# A helical minibinder against a bacterial MPN domain-containing protein

The surface in question lay at the N-terminal end of a bacterial MPN domain-containing protein. It consisted mainly of a long helix, where aliphatic side chains were interspersed with charged and polar ones, together with the end of a later helix and the loop that follows it.

The target sequence was: MDQHHKNIISEAIKILNNELTHYAVDSKPLDNPPAVRAFLRLKLEGKKAECFAVLFLDNQHKLIEYRELFQGTIDGASVHVRIIIQQALELNAAAVIFAHNHPSGVAKPSQADQQITNKLKTACNLMDIRVIDHLIIGANEITSFAEMGLI

The starting design, a minibinder of 92 residues in four helices, was: SPLTPAEEARRRNYLRVLKKGKLDLTEIHEESETDEEFMARFLPLFAELFRQAKGDRELLRFLYRAFKLVVDGMGVKTREAKEVRAAFEANQ

A model of the two together, with the target as the first chain:
Amino acid sequence: MDQHHKNIISEAIKILNNELTHYAVDSKPLDNPPAVRAFLRLKLEGKKAECFAVLFLDNQHKLIEYRELFQGTIDGASVHVRIIIQQALELNAAAVIFAHNHPSGVAKPSQADQQITNKLKTACNLMDIRVIDHLIIGANEITSFAEMGLI
Amino acid sequence: SPLTPAEEARRRNYLRVLKKGKLDLTEIHEESETDEEFMARFLPLFAELFRQAKGDRELLRFLYRAFKLVVDGMGVKTREAKEVRAAFEANQ
Repeated sequence: MDQHHKNIISEAIKILNNELTHYAVDSKPLDNPPAVRAFLRLKLEGKKAECFAVLFLDNQHKLIEYRELFQGTIDGASVHVRIIIQQALELNAAAVIFAHNHPSGVAKPSQADQQITNKLKTACNLMDIRVIDHLIIGANEITSFAEMGLI
Repeated sequence: SPLTPAEEARRRNYLRVLKKGKLDLTEIHEESETDEEFMARFLPLFAELFRQAKGDRELLRFLYRAFKLVVDGMGVKTREAKEVRAAFEANQ
């Protein structure tokens, strides 16, 4: 298959991803853990760069909106707490779920992942925004900070 | 707004099909895959997506954009591609 056909297929994959985002946001039914994990795999699995995303939730933990906010190595320099708080307040979010992918395919939390998660938890709690979990999307695995006792 | 059980089941099926299709299409980056091998995965996916989206004109139009981009852009004129295009029409 030549590069021109590969480019066409890549554009089709982008259209499918945009449709999934619109469909999920409009329906707002991602209020249980298996659905959240399936959705995040669809959005983040296979990305070539690290992408940090947030699920903004209401008081019933139903999805208000999903946003992919930052790209590049996930640490205190690339993840802007102020922007996450600003958007949570704009959306009137009561809770958040953080997510990012590891292009390596290994879903093990790094020290940088843990440090930024602790910083985000502190900032969100001060604003009465609950941090439910942080999910790391690997190739065929998802790691939960909550399940590991890290949040 | 809560979903009815039927709406929830339909959404679940759509997300399942789309997730599988994304994984299948992502595997097309292999150097040895031919256009015919890709179409063997692509056409059944869209036949199913059109069926899952039956009656949802906005969703069908978005799906058709992706379908048309690939089929027209790669110059595919097979009977199978025509059948999937007809399936789009049948589910509007």

All the structures and effects described here were predicted by computation and assessed at the modelled interface, and none was measured. Each variant carried one swap and was compared with the parent sequence, meaning the best design up to that point.

## The helical faces of the binder

The first swap, Tyr14Met, replaced an aromatic side chain in binder helix 1 with a flexible thioether. The starting design could not be placed reliably on the target, so Tyr14 had no assignable partners. Predicted binding to the target stayed about the same. The variant's placement was just as uncertain, and the tyrosine was kept.

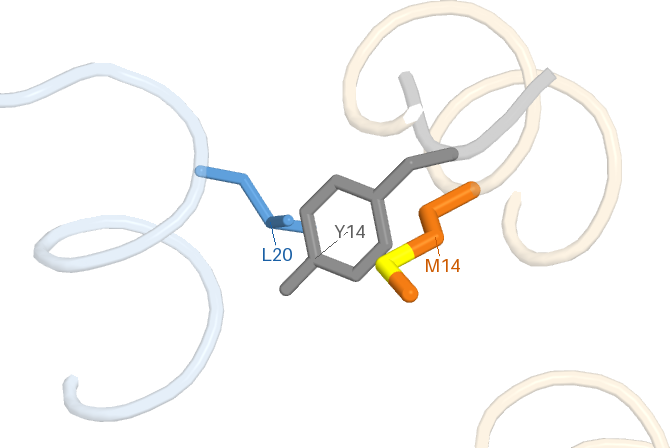
Tyr14Met near target Leu20, with the old binder laid onto the new pose, the old side chain in gray, the new one in orange and the target residue in blue. Throughout, dashed lines are the polar contacts of just the one model drawn; the discussion ignores those that don't recur across predictions.

Met74Ser put a small hydroxyl side chain in binder helix 3, in place of a methionine whose contacts were likewise unknown. Computed affinity fell relative to the parent sequence. No dependable binding mode emerged to show what the shorter side chain had cost.

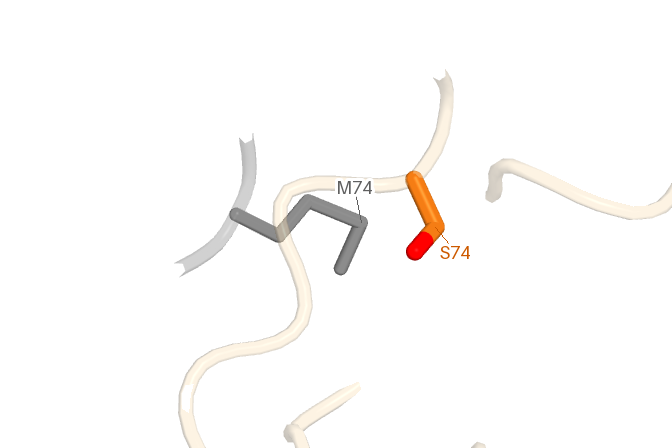
Met74Ser, with the old binder laid onto the new pose and no target residue near enough to draw.

Met74His exchanged the same methionine for a polar ring of more comparable size. The modelled interface was plausibly less stable, and the complex remained ill defined. Since both a small and a larger polar residue did worse, the nonpolar character of methionine may have mattered here.

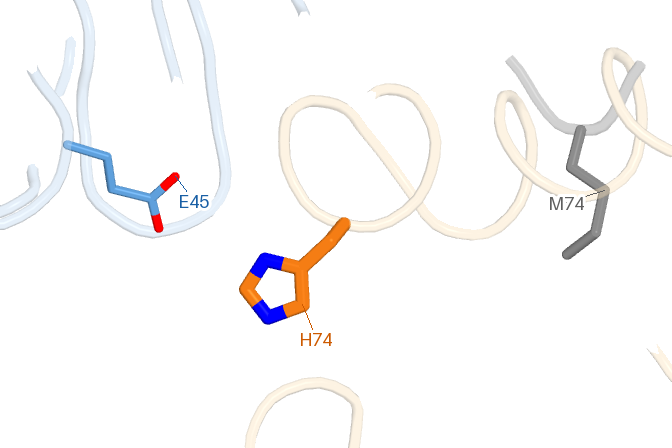
Met74His near target Glu45, with the old binder superposed on the new pose.

Ala87Leu enlarged a small side chain in binder helix 4 that had no known partner. The variant's predicted grip was neither appreciably tighter nor looser than before. Its position on the target was still unsettled, and the alanine stayed.

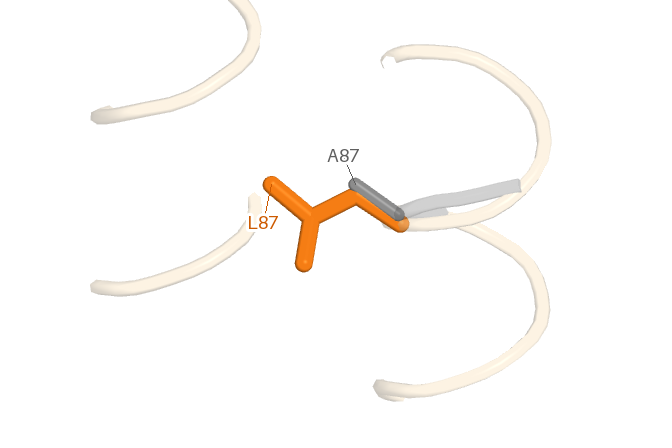
Ala87Leu, with the old binder superposed on the new pose and no target residue within drawing distance.

Val70Phe introduced an aromatic ring into binder helix 3, at a valine whose contacts could not be assigned. Following this swap, predicted binding was reduced. There was no trustworthy model of the complex to explain why.

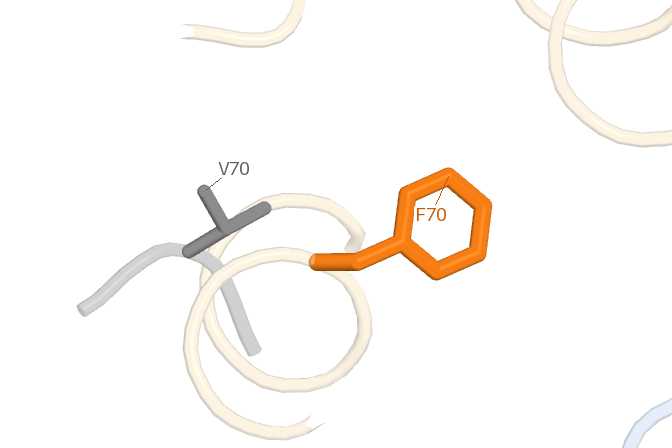
Val70Phe, with the old binder overlaid on the new pose and no target residue close enough to show.

Val70Tyr replaced that valine with a ring bearing a hydroxyl. In the prediction, binding probably deteriorated, again without a defined placement. The two aromatic swaps together suggested that this position had little room for bulk, although no specific clash could be identified.

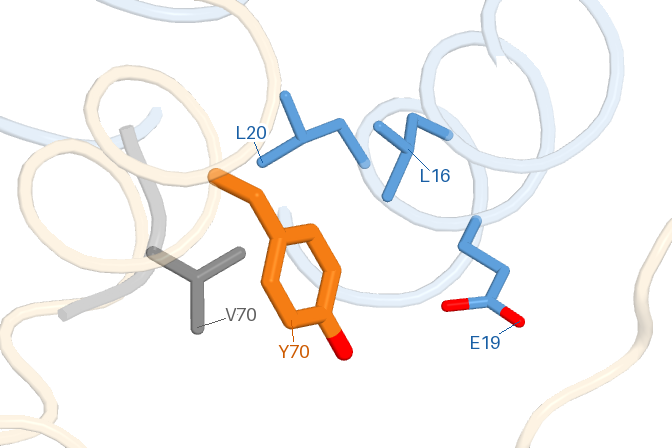
Val70Tyr with target Leu16, Glu19 and Leu20, the old binder overlaid on the new pose.

Phe38Lys traded an aromatic residue in binder helix 2, also without established partners, for a flexible, positively charged one. Expected affinity dropped below that of the parent sequence. The docking remained ambiguous, so the loss of useful hydrophobic packing, within the binder or against the target, was only a possible cause.

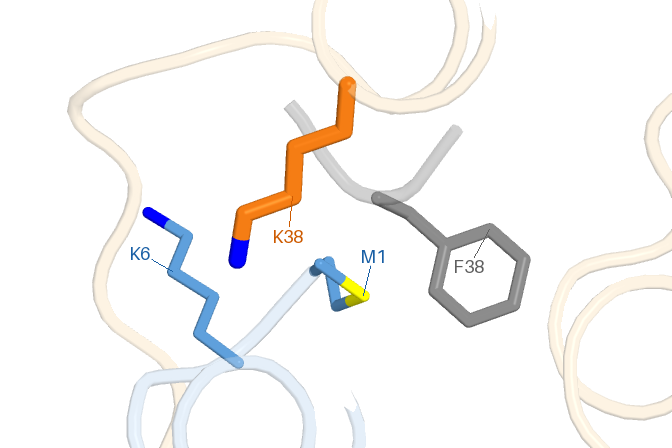
Phe38Lys with target Met1 and Lys6, the old binder laid onto the new pose.

Gly73Ile added a branched side chain to binder helix 3 where there had been none to make contacts. The computed interface was plausibly less stable afterwards, and no reliable arrangement appeared. Glycine tolerates tight spaces and backbone angles that isoleucine cannot, and either property might have been involved.

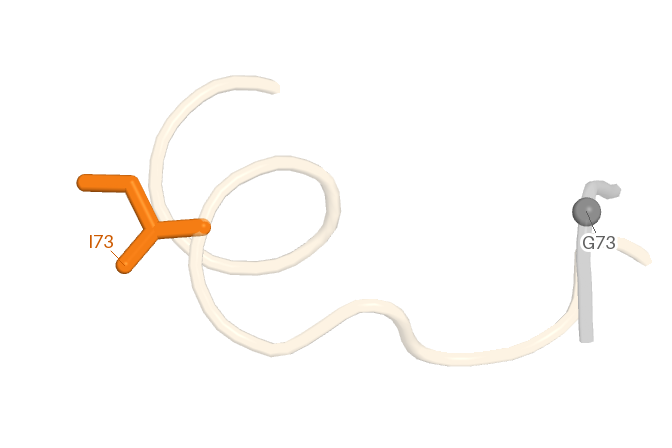
Gly73Ile, with the old binder laid onto the new pose and no target residue in drawing range.

Leu69Gly removed a side chain from the same helix, again one without assignable contacts. The variant's modelled hold on the target was looser than before. Its orientation was uncertain, but on general grounds the swap could have cost both nonpolar surface and helix stability.

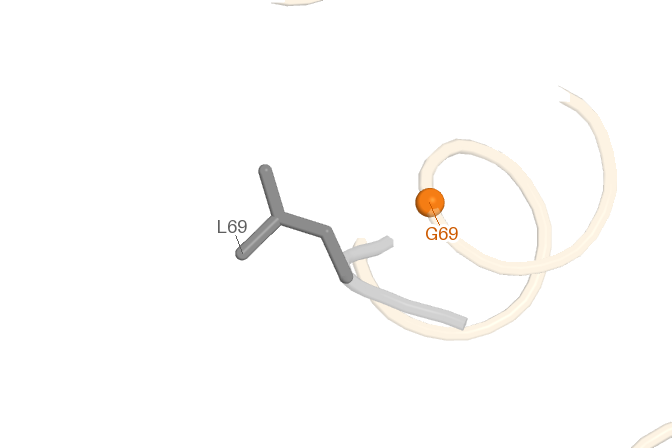
Leu69Gly, with the old binder superposed on the new pose and no target residue near enough to include.

Ala66Met lengthened another residue of binder helix 3 whose target neighbours were undetermined. Binding was predicted to be reduced. The site may have preferred a small side chain, but there was no credible pose against which to check this. The starting design remained the parent sequence.

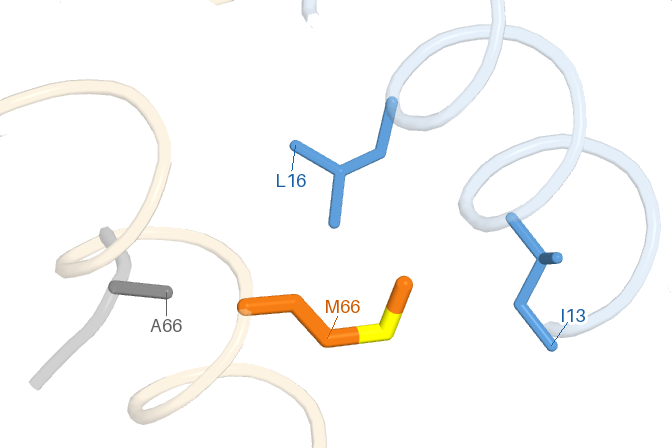
Ala66Met with target Ile13 and Leu16, the old binder superposed on the new pose.

## The loop between binder helices 1 and 2

Glu33Asp shortened an acidic loop residue by one methylene while keeping its charge. Like the rest of the starting design, Glu33 had no contacts that could be trusted. For this variant, predicted binding improved, and it became the parent sequence.

The binder now took up a defined position, with the backbone of its Asp33 hydrogen-bonded to the backbone of target Met1. That bond did not involve the carboxylate, so it did not directly explain the preference for aspartate. Aspartate often stabilizes turns, and it may have favored a loop shape that suited this placement.

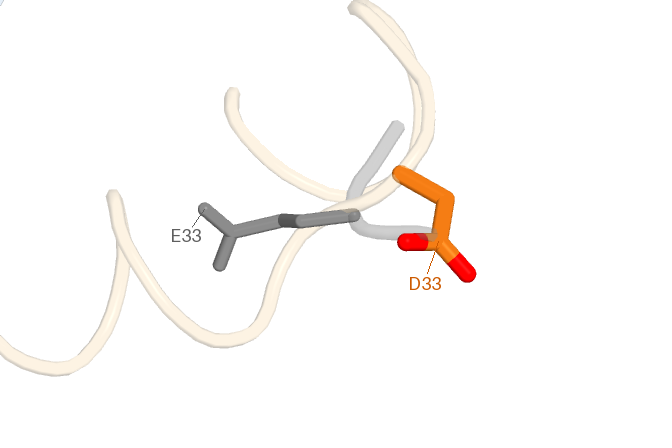
Glu33Asp, with the old binder overlaid on the new pose and no target residue drawn.

## Binder helix 1 along the target's N-terminal helix

His29Leu changed a residue of binder helix 1 that rested against target Lys6, Ile9 and Ile13 and made a hydrogen bond to target Ser10. Computed affinity rose relative to the parent sequence, and the swap was carried forward with Glu33Asp.

Leu29 still lay against target Lys6 and Ile9, but gave up Ile13 and the hydrogen bond. Elsewhere, binder Leu25 and Val70 both came into contact with target Ile9, and Leu25 left target Ala12. The likely gain was a better-fitting hydrophobic cluster around Ile9, which apparently outweighed a polar bond that water could replace.

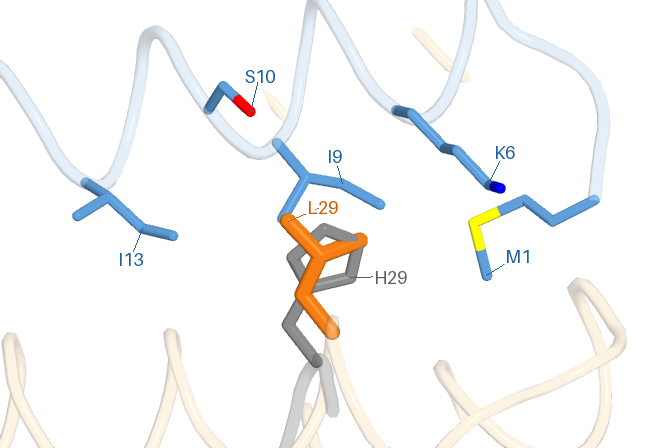
His29Leu with target Met1, Lys6, Ile9, Ser10 and Ile13.

Leu25Phe enlarged the binder residue one turn earlier, which touched target Ile9 and Ile13. The predicted interface was plausibly less stable, and the leucine was retained. The ring kept both partners and also reached target Ala12 and Leu16, but binder Leu29 lost its contact with target Lys6. The extra bulk may have disturbed the neighbouring fit, so that touching more of the target brought no net benefit.

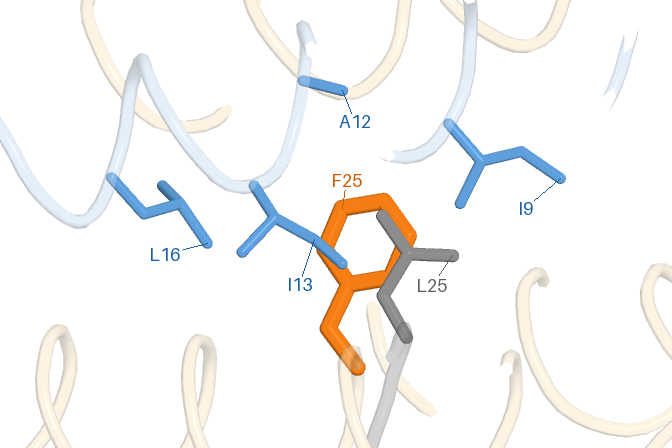
Leu25Phe with target Ile9, Ala12, Ile13 and Leu16.

Leu18Lys placed a positive charge at a binder position that had been nestled against target Glu19 and Leu20. The variant's predicted grip was looser than before, and it was set aside.

The binder shifted on the target, and Lys18 lay against target Leu16, with no salt bridge to Glu19. Binder Tyr14 lost both its hydrogen bond and its packing with target Glu19, while binder Arg11 lost a hydrogen bond to the backbone of target Ala24. Leu18 therefore seemed to hold this part of the helix in register through nonpolar packing, a role that lysine could not fill even with an acidic residue nearby.

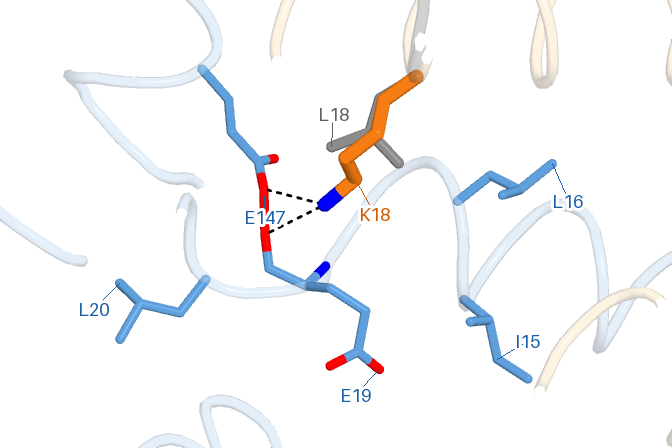
Leu18Lys with target Ile15, Leu16, Glu19, Leu20 and Glu147, the old binder laid onto the new pose.

Leu25Tyr put a phenol in place of the binder leucine that contacted target Ile9 and Ile13. Following this swap, predicted binding was greatly reduced, and the parent sequence stood. The binder could no longer be placed with confidence, so there were no new contacts to read. Both aromatic residues had done worse than leucine, which pointed to a problem of shape. Tyrosine may have added the cost of bringing a hydroxyl onto a nonpolar patch.

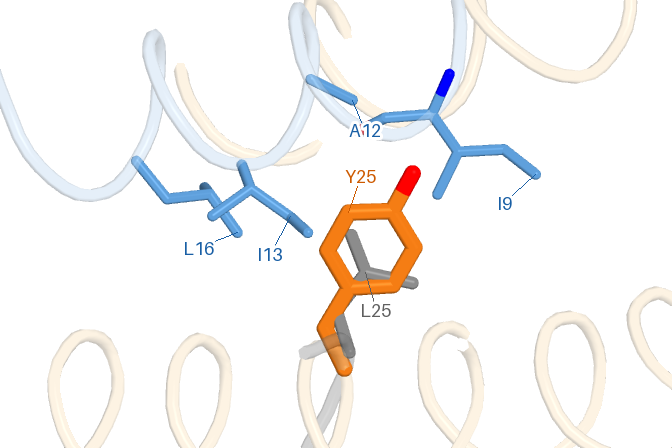
Leu25Tyr with target Ile9, Ala12, Ile13 and Leu16, the variant laid onto the earlier design's pose.

Lys22Val replaced a binder lysine that leaned on target Asn17 and hydrogen-bonded to it, close to the like charge of target Lys43. Binding to the target was predicted to improve by a large margin, and the swap was kept.

Val22 gave up the hydrogen bond but stayed against target Asn17 and added contact with Leu16. Farther along the helix, binder Arg11 gained a hydrogen bond to target Ser27 and packing against Ser27 and Lys28. Relief of charge repulsion and the new nonpolar contact probably both helped the helix settle, although this one swap could not separate their contributions.

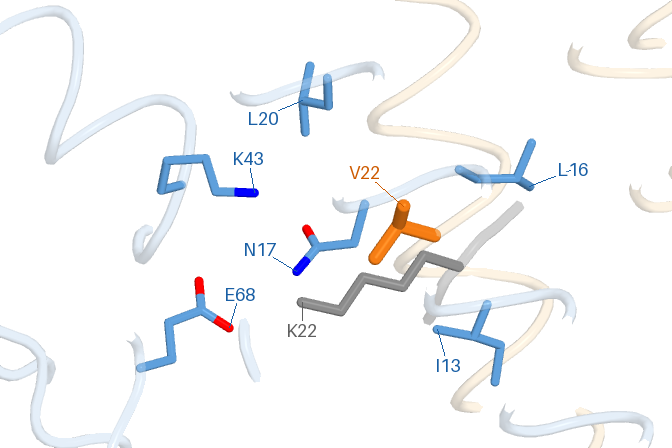
Lys22Val with target Ile13, Leu16, Asn17, Leu20, Lys43 and Glu68.

## The interface as a whole

The best design was Lys22Val/His29Leu/Glu33Asp. It had a confidently modelled interface and was predicted to bind far better than the starting design.

Its sequence was: SPLTPAEEARRRNYLRVLKKGVLDLTEILEESDTDEEFMARFLPLFAELFRQAKGDRELLRFLYRAFKLVVDGMGVKTREAKEVRAAFEANQ

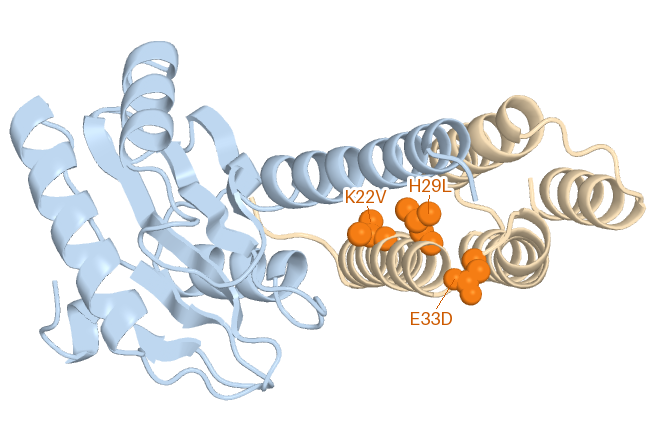
The whole final complex, with the target in pale blue, the binder in pale orange and the side chains that differ from the start as orange spheres.

In this model, binder helix 1 laid a hydrophobic stripe along the target. Binder Leu29 and Leu25 met target Ile9, Val22 and Leu18 met target Leu16, and Leu15 lay against target Leu20, Tyr23, Ala24 and Leu42. Binder helix 3 supplied a second row, with Ala66 and Leu69 on target Ala12, and Val70 and Met74 on target Ile9, which binder Phe38 also reached from helix 2. In hindsight, many of the early unfavorable swaps had altered residues of this eventual interface.

Polar contacts bordered that core. Binder Arg11 hydrogen-bonded to target Ser27, Tyr14 to target Glu19, Asp35 to target His5, and Lys19 to the target backbone at Arg41, Leu42 and Glu45. None of these binder residues was swapped once the pose was defined, so their individual importance remained untested.

For this target, the predictions favored aliphatic side chains of modest size facing the N-terminal helix: leucine at binder positions 18, 25 and 29 and valine at 22, together with aspartate in the loop at 33. On weaker structural evidence, they also favored keeping binder Phe38, Ala66, Leu69, Val70, Gly73 and Met74. They disfavored aromatic rings at 25 and 70, polar residues at 74, and lysine at 18, 22 or 38. At both 22 and 29, they preferred a well-fitting nonpolar side chain even at the cost of a hydrogen bond.